# Editing a nanobody against a bacterial DUF2147 domain-containing protein

Target sequence: MIKNVLTLTLTLSAGLLSLAAHAQMSPVGLWRSIDDATQQPKAEIRITPKAGGGLSGVVERSLATTPSPEPNCTLCTDDRKGQPKIGMEIIRGGQQSDGKAVWEGGKILDPENGKNYSLRLTPIDGGKKLEVRGFIGAPLLGRTQTWIRVQ

Starting nanobody: EVQLVESGGGVVQPGGSLRLSCAASGFTISRYEMYWYRQAAGIERELIASIAKRSSTEYADSVKGRFTISRDNSENTMYLQMNSLRAEDTGLYYCVKQEDGGGFEVPDEDDLHWGQGTLVTVSS

Folding the sequences together gives this model.
């Protein structure tokens, strides 16, 4: 009886550790974006999987110490035109590349300029950080932000 | 004062290899996205490789699989390993520093910090 309980406990513990490690090497979670110029937190973005595949990323709250002079995406040109920046879905789509911890094929909207960029997401540092590369055309023609995992 | 000093250029035969270096001063190289550009005579400058702050890399199709960008943060130095060199790789090679800023837009080339360049000649 005691050996069987210890065996089940060890099996469950090993399985839970494996699932936790796999989940951390994923763009899914709550992330804190960092302003490159000030090195201060800018926003919290929640990335969730969608039922049909792909990802959805929503700005949950601003962390900026100064209120935005324009709270709505007046420069957006799609269904998000004129909508509040807080609560906005800024990440749409993306699929994990075969056998890699890299998500490609999605889009990211910058609510400050209203532009949509092709998106690559790469969990790094054991899933504690997320490389977020936005680009037009080829990935070479872009920039990378690093977001910090909250959850 | 931001300074970028390229070295390692020279004359090499087709199929040969060169390693370019870019010694950086006045900033911490690991805090910025860094680039290699090249320019052949009579042609516009070409962005050929980039290395992000966390070391992920991108390449132009013309050099992918042959060139490798890297950096050594302890030496504050960026490198370009060039293998399987071809005549069309001849040109002046520049180390370039990204500026601070938000968003995903690559700034105009004229707003970046450029090195002086190092000449690579691939000839038989």
């Amino acid at each position: 009886m005691i050996k069987n309980v210890l065996t089940l406990t060890l099996t469950l513990s090993a399985g839970l550790l494996s699932l936790a490690a796999h989940a951390q090497m994923s763009p899914v979670g709550l992330w804190r974006s960092i302003d490159d110029a000030t090195q201060q937190p800018k926003a919290e973005i929640r990335i969730t999987p969608k039922a049909g595949g792909g990802l959805s990323g929503v700005v949950e709250r601003s962390l900026a110490t100064t209120p935005s002079p324009e709270p709505n995406c007046t420069l957006c040109t799609d269904d998000r035109k004129g909508q509040p920046k807080i609560g906005m879905e800024i990440i749409r789509g993306g699929q994990q590349s075969d056998g890699k911890a890299v998500w490609e094929g999605g889009k990211i909207l910058d609510p400050e300029n209203g532009k949509n960029y092709s998106l690559r997401l790469t969990p790094i540092d054991g899933g504690k950080k997320l490389e977020v590369r936005g680009f037009i055309g080829a990935p070479l023609l872009g920039r990378t932000q690093t977001w910090i995992r909250v959850q | 004062e931001v300074q970028l000093v390229e070295s390692g250029g020279g004359v090499v035969q087709p199929g040969g290899s060169l390693r370019l270096s870019c010694a950086a001063s006045g900033f911490t190289i690991s805090r910025y996205e860094m680039y290699w550009y090249r320019q052949a005579a009579g042609i516009e400058r070409e962005l050929i490789a980039s290395i992000a702050k966390r070391s992920s890399t991108e390449y132009a199709d013309s050099v992918k699989g042959r060139f490798t960008i890297s950096r050594d943060n302890s030496e504050n130095t960026m490198y370009l390993q060039m293998n399987s060199l071809r005549a069309e790789d001849t040109g002046l090679y520049y180390c370039v520093k990204q500026e601070d800023g938000g968003g995903f837009e690559v700034p105009d080339e004229d707003d970046l910090h450029w090195g002086q360049g190092t000449l690579v000649t691939v000839s038989s």

The site spans strands and loops of the target. Its Glu131, Arg120 and Arg133 face the binder's CDR2, while CDR3 lies along target Arg143 and rests Phe104 on a patch including target Ile108, Tyr117 and Val132.

All structures and binding outcomes here are computed, not measured. Numbering is sequential along each chain, with no antibody scheme. Each variant edits the parent, the best binder so far, and is compared with it.

## Arg54Gly

With Arg54Gly, the binder likely ranks alongside the parent, which is retained. Arg54 rests against target Ile124 and Glu131, near the similarly charged Lys129. Glycine gives up that packing but hydrogen-bonds to Glu131 through its backbone, and binder Gln98 gains a hydrogen bond to target Arg143. Gains and losses may cancel.

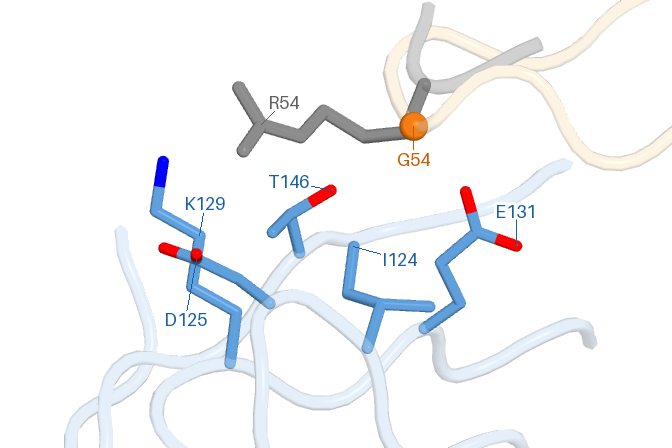
Arg54Gly, with the old side chain in gray, the new residue in orange and target residues, including Ile124, Lys129 and Glu131, in blue. Throughout, dashed lines are the polar contacts of just the one model drawn; only those that persist from model to model count as bonds in the text.

## Glu58Phe/Phe104Tyr

Under Glu58Phe/Phe104Tyr, predicted binding deteriorates sharply, and the pair is dropped. No reliable bound arrangement emerges. Phenylalanine cannot reproduce Glu58's salt bridges to target Arg120 and Arg133, and tyrosine brings a hydroxyl to a largely nonpolar patch. Either could be responsible.

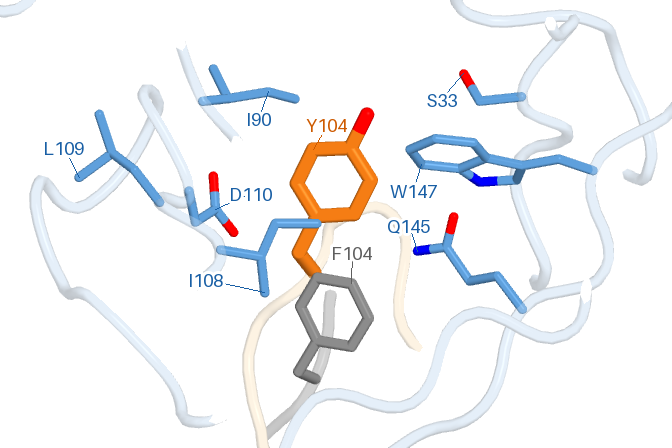
Phe104Tyr with target Ile90, Ile108, Gln145 and Trp147.

## Glu58Asp/Asp100Gly

When Glu58Asp/Asp100Gly is introduced, modelled binding holds steady, so the parent stays. The shorter Asp58 still pairs with target Arg120 and Arg133 and lies against Pro139 and Leu140, though it stops packing against Arg133. Binder position 100 goes from grazing target Arg143 to forming a backbone hydrogen bond with it.

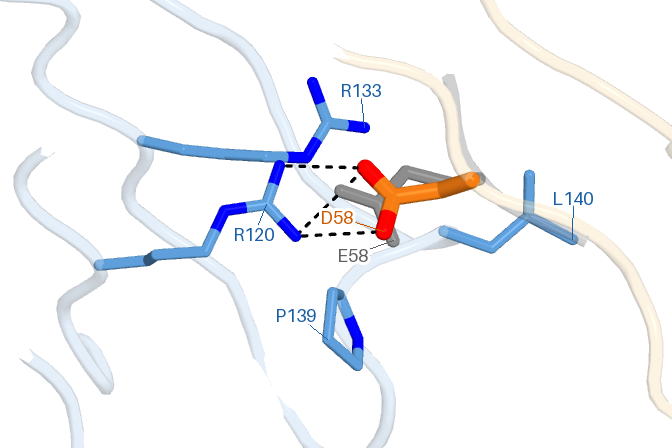
Glu58Asp with target Arg120, Arg133, Pro139 and Leu140.

## Glu99Asp/Gly103His

What Glu99Asp/Gly103His does is reduce predicted binding, and it is set aside. Asp99 trades a backbone hydrogen bond to target Arg143 for a salt bridge, and His103 reaches target Lys42. However, binder Glu58 and Glu105 lose their salt bridges to target Arg133 and Lys115, respectively. The new contacts may come at the price of shifting established ones.

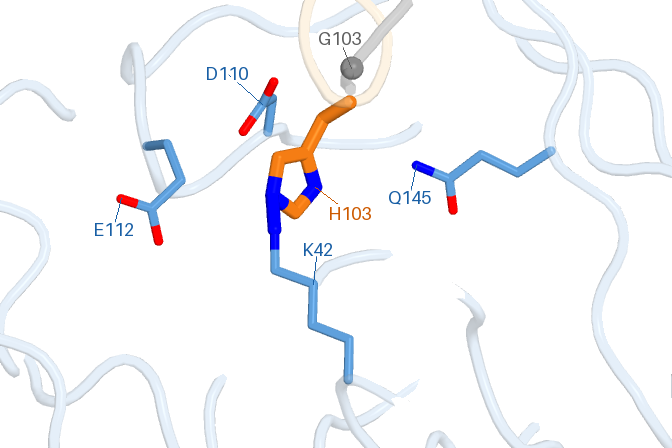
Gly103His with target Lys42, Asp110, Glu112 and Gln145.

## Glu58Trp/Phe104Ile

The Glu58Trp/Phe104Ile variant's engagement with the target likely fades severely, and the parent stands. The binder cannot be placed with confidence. Tryptophan puts uncharged bulk where an acid met the target's arginines, while isoleucine lacks Phe104's flat packing surface. Their effects cannot be separated.

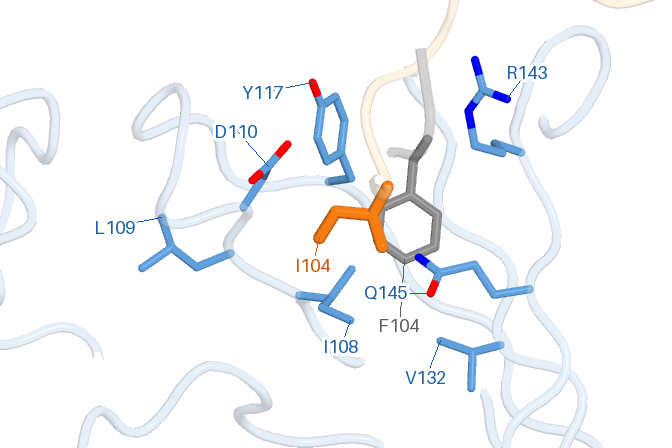
Phe104Ile with target Ile108, Tyr117, Val132 and Gln145.

## Gly103Thr/Glu105Tyr

Adding Gly103Thr/Glu105Tyr is expected to make binding much weaker, so neither edit is kept. The complex is too uncertain to read contacts from. Tyrosine cannot supply Glu105's salt bridge to target Lys115, and a branched threonine may restrict a turn that glycine permits.

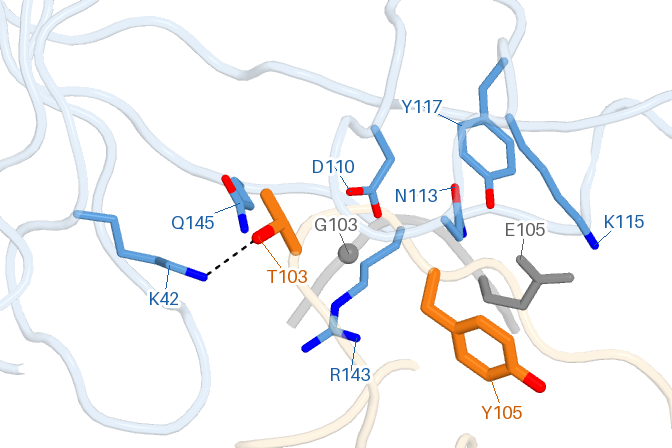
Gly103Thr/Glu105Tyr with target Lys42, Lys115, Tyr117 and Arg143.

## Ala52Thr

With Ala52Thr, the binder likely ranks level with the parent, which stays. Ala52 sits against target Thr144, whereas threonine only brushes that area. Binder Leu47, Ser50 and Gln98 gain contacts along target Leu140 to Gly142, perhaps offsetting the loss of binder Glu58's salt bridge to target Arg133.

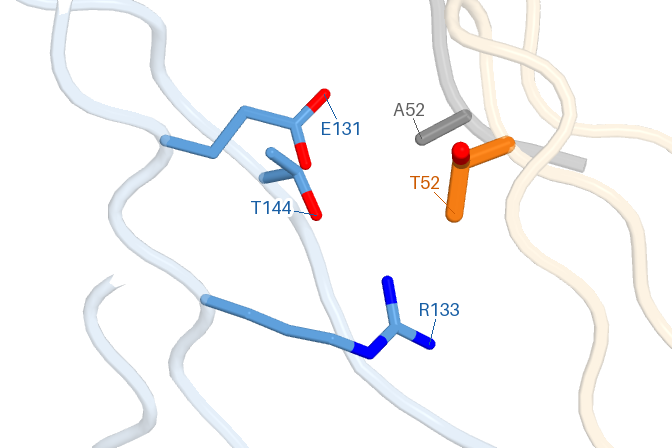
Ala52Thr with target Glu131, Arg133 and Thr144.

## Glu58Asp/Gly102Asp

With Glu58Asp/Gly102Asp, predicted binding improves, and this variant becomes the parent. Asp58 preserves the salt bridges to target Arg120 and Arg133, and binder Gln98 gains a hydrogen bond to target Arg143. Gly102 only grazes that arginine, and Asp102 finds no stable partner, so the contacts explain little. The neutral result for Glu58Asp/Asp100Gly hints at a role for Asp102, but neither edit is tested alone.

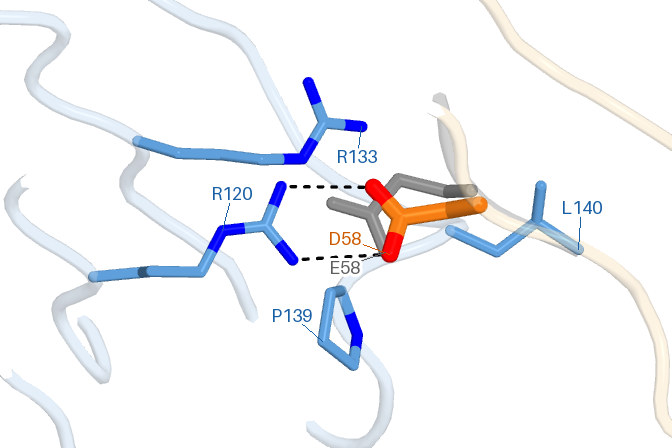
Glu58Asp beside target Arg120, Arg133, Pro139 and Leu140.

## Gln98Tyr

When Gln98Tyr is introduced, computed binding holds steady, and the edit is not carried forward. Tyrosine loses glutamine's hydrogen bond and close packing with target Arg143. In possible compensation, binder Asp102 forms a salt bridge with target Lys42, and binder Glu33 hydrogen-bonds to the backbone of target Thr144.

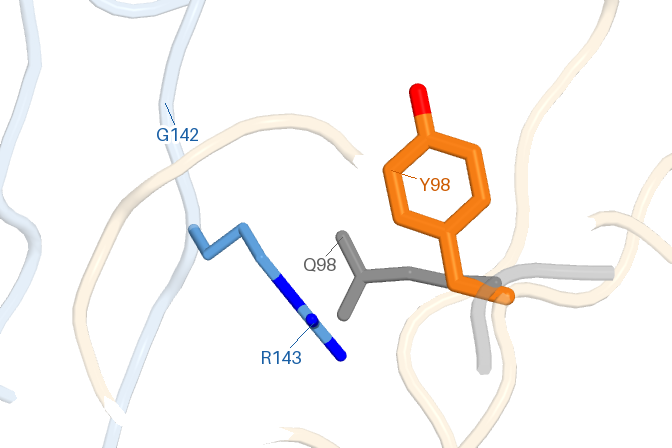
Gln98Tyr with target Gly142 and Arg143.

## Arg54Gly on the Asp58/Asp102 parent

What Arg54Gly does here is boost predicted binding, and it joins the parent. Glycine again removes a positive charge near target Lys129 and offers its backbone to target Glu131. This time the outgoing arginine packs only against target Ile124, and binder Asp102 gains a salt bridge to target Lys42. Those differences may explain why the same edit is neutral in the starting design.

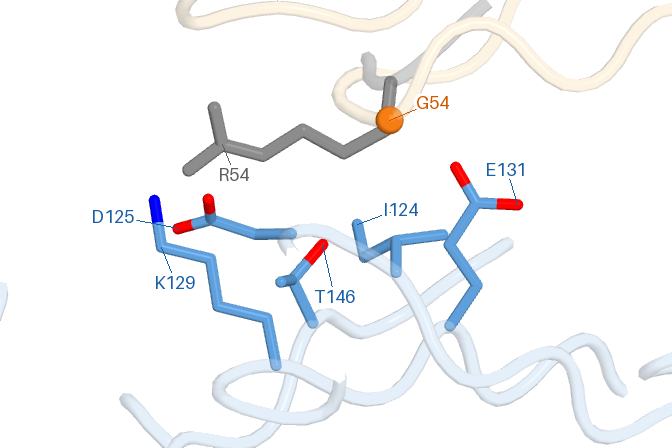
Arg54Gly beside target Ile124, Lys129 and Glu131.

## Ala52Thr/Gly103Ser

The Ala52Thr/Gly103Ser variant's engagement likely intensifies, and both edits are kept. Thr52 exchanges alanine's contact with target Thr144 for packing and a hydrogen bond with target Glu131. Ser103, like glycine, makes little contact, but its neighbours Gly101 and Asp102 gain hydrogen bonds to target Arg143, Asp36 and Gln145. Serine may favor a useful loop shape, although Ala52Thr alone is tested only on an earlier parent, so the credit stays shared.

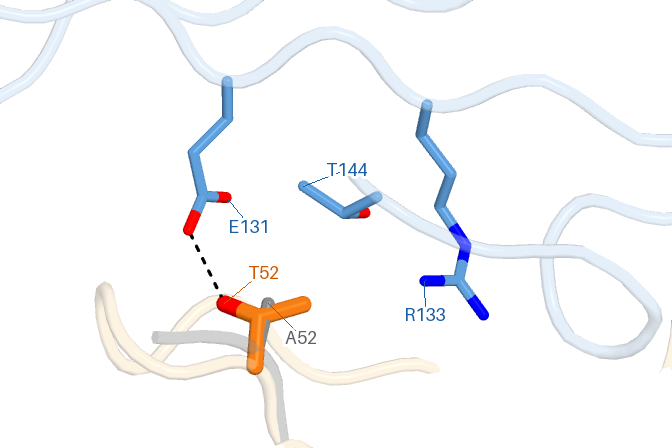
Ala52Thr beside target Glu131, Arg133 and Thr144.

## Asp108Pro

Adding Asp108Pro is expected to make binding tighter, and it is carried forward. Neither residue has a lasting contact with the target. Elsewhere, binder Phe104 gains a backbone-to-backbone hydrogen bond with target Arg143, and binder Glu33 and Thr52 engage target Thr144. Proline restricts backbone motion, so it may help hold CDR3 in its bound shape.

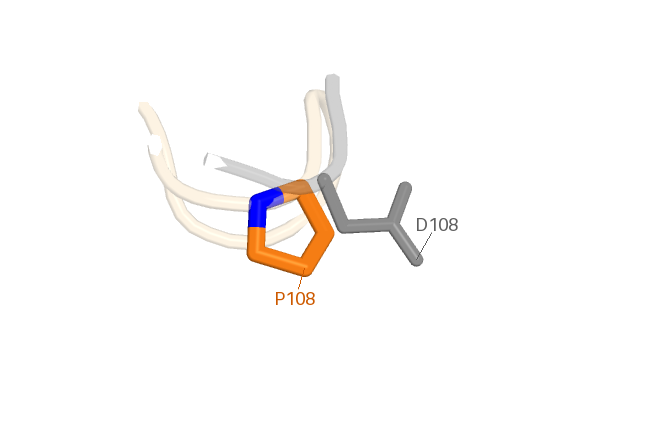
Asp108Pro, with no target residue near enough to be drawn.

## Ser103Glu

With Ser103Glu, the binder likely ranks below the parent, so serine stays. Where serine only skims target Arg143, glutamate makes a salt bridge to target Lys42 and a backbone hydrogen bond to Gln145. Yet binder Asp100 and Gly101 lose contact with target Asp36. As in the His103 variant, reaching Lys42 from here may displace other contacts.

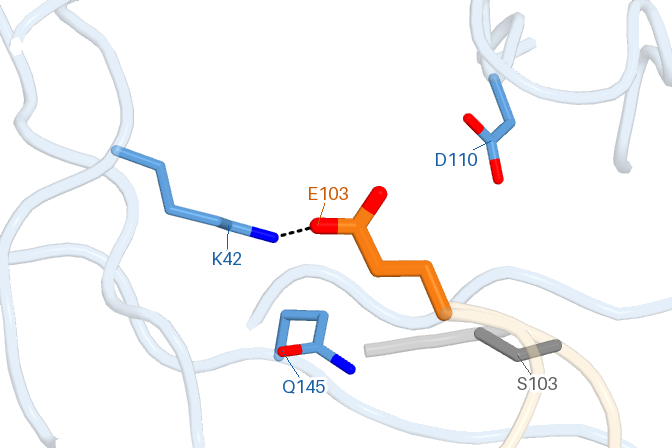
Ser103Glu with target Lys42, Asp110 and Gln145.

## Glu33Thr/Phe104Leu

Under Glu33Thr/Phe104Leu, predicted binding deteriorates greatly, and the pair is discarded. No dependable complex is obtained. Threonine cannot replace Glu33's salt bridge to target Arg133, and leucine may fit the patch around target Tyr117 less well than an aromatic ring. Either loss could dominate.

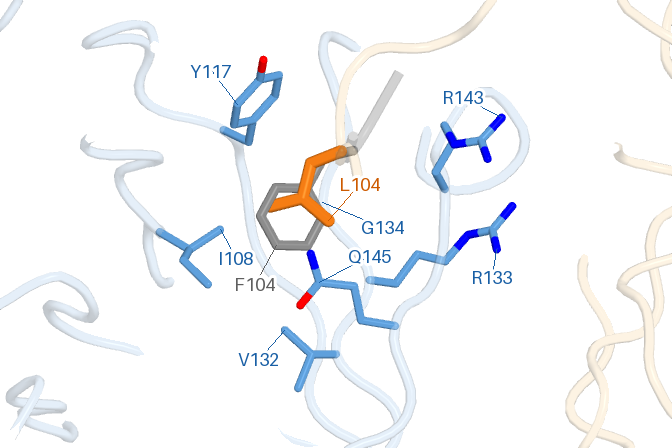
Phe104Leu with target Ile108, Tyr117, Val132 and Gly134.

## Lys53His/Glu105Tyr

When Lys53His/Glu105Tyr is introduced, modelled binding declines steeply, and the parent is retained. His53 contacts target Thr146 in place of lysine's salt bridge to Asp36. Tyr105 packs broadly, including against target Tyr117, Ile136 and Leu141, but forfeits the salt bridge to Lys115. Binder Phe104 also loses its backbone bond to target Arg143. Added packing appears not to repay these polar losses.

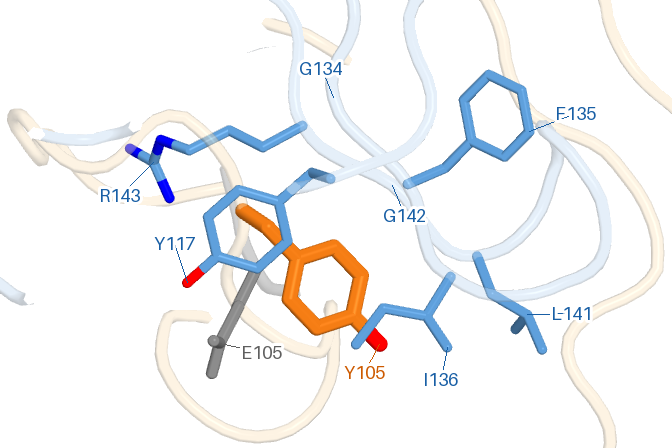
Glu105Tyr with target Tyr117, Phe135, Ile136 and Leu141.

## Ser50Trp

What Ser50Trp does is cut predicted binding drastically, and it is rejected. Serine scarcely reaches target Arg133 and Leu140, while tryptophan presses against them. Despite some gains elsewhere, binder Asp58 loses its salt bridge to Arg133, and binder Thr52 parts from target Thr144. The large ring probably crowds this polar network.

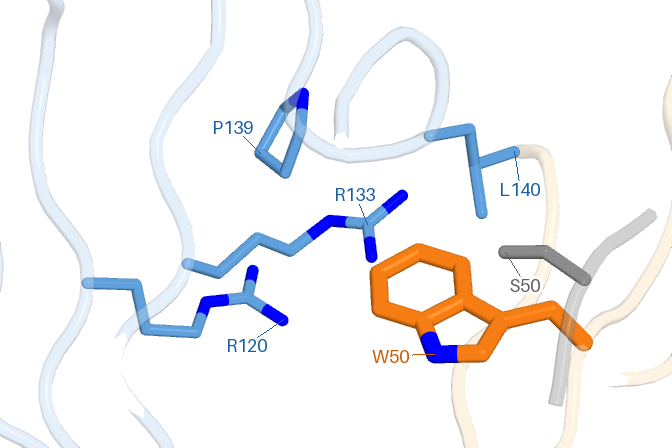
Ser50Trp with target Arg120, Arg133, Pro139 and Leu140.

## Ser56Thr/Asp100Arg

The Ser56Thr/Asp100Arg variant's engagement likely remains steady, leaving the parent unchanged. Thr56 preserves serine's hydrogen bond to target Glu131. Arg100 turns a like-charge encounter with target Asp36 into a salt bridge, while binder Thr52 loses its packing against target Thr144. The contacts do not clearly explain why the better charge match brings no gain.

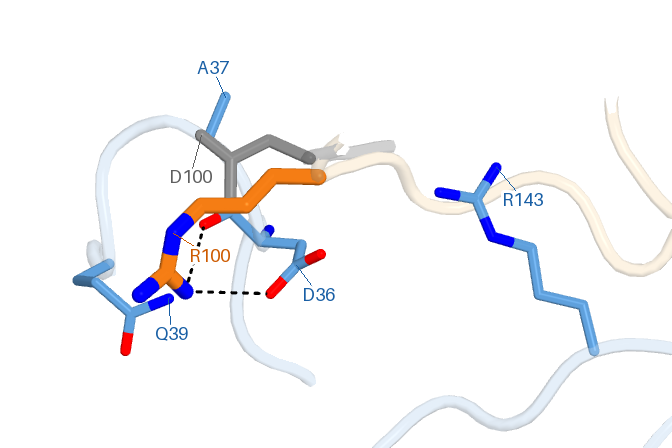
Asp100Arg with target Asp36, Ala37, Gln39 and Arg143.

## The resulting design

The best design carries Ala52Thr/Arg54Gly/Glu58Asp/Gly102Asp/Gly103Ser/Asp108Pro. It is predicted to bind far better than the starting nanobody, with a confidently modelled interface.

Final sequence: EVQLVESGGGVVQPGGSLRLSCAASGFTISRYEMYWYRQAAGIERELIASITKGSSTDYADSVKGRFTISRDNSENTMYLQMNSLRAEDTGLYYCVKQEDGDSFEVPPEDDLHWGQGTLVTVSS

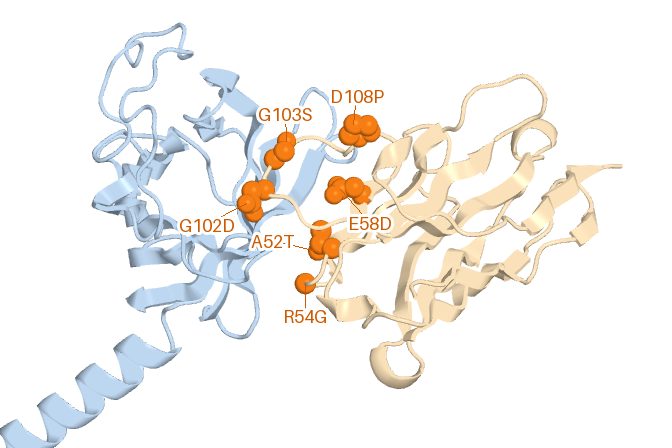
The final complex, with the target in pale blue, the binder in pale orange and side chains that differ from the start as orange spheres.

## What this target wants from a binder

The predictions favor an aromatic anchor surrounded by matched charges. Binder Phe104 covers the patch around target Ile108, Tyr117 and Val132. Binder Glu33 and an acid at 58 meet target Arg133, with the latter also reaching Arg120. Binder Glu105 pairs with target Lys115, and binder Lys53 with target Asp36. Every variant that replaces Phe104 or removes one of these charges fares far worse, though each carries a second edit, so individual importance is inferred.

Around that core, the models favor small residues: binder Thr52, Gly54 and a hydroxyl at 56 all hydrogen-bond to target Glu131. In CDR3, they favor a backbone running along target Arg143, with Asp102 facing target Lys42, a compact serine at 103 and proline at 108, away from the interface. Binder positions 98 and 100 appear more tolerant.

The predictions argue against tryptophan at binder position 50, side chains larger than serine at 103, and trading established salt bridges for packing. A neutral edit can be worth retesting once the parent changes, as Arg54Gly shows.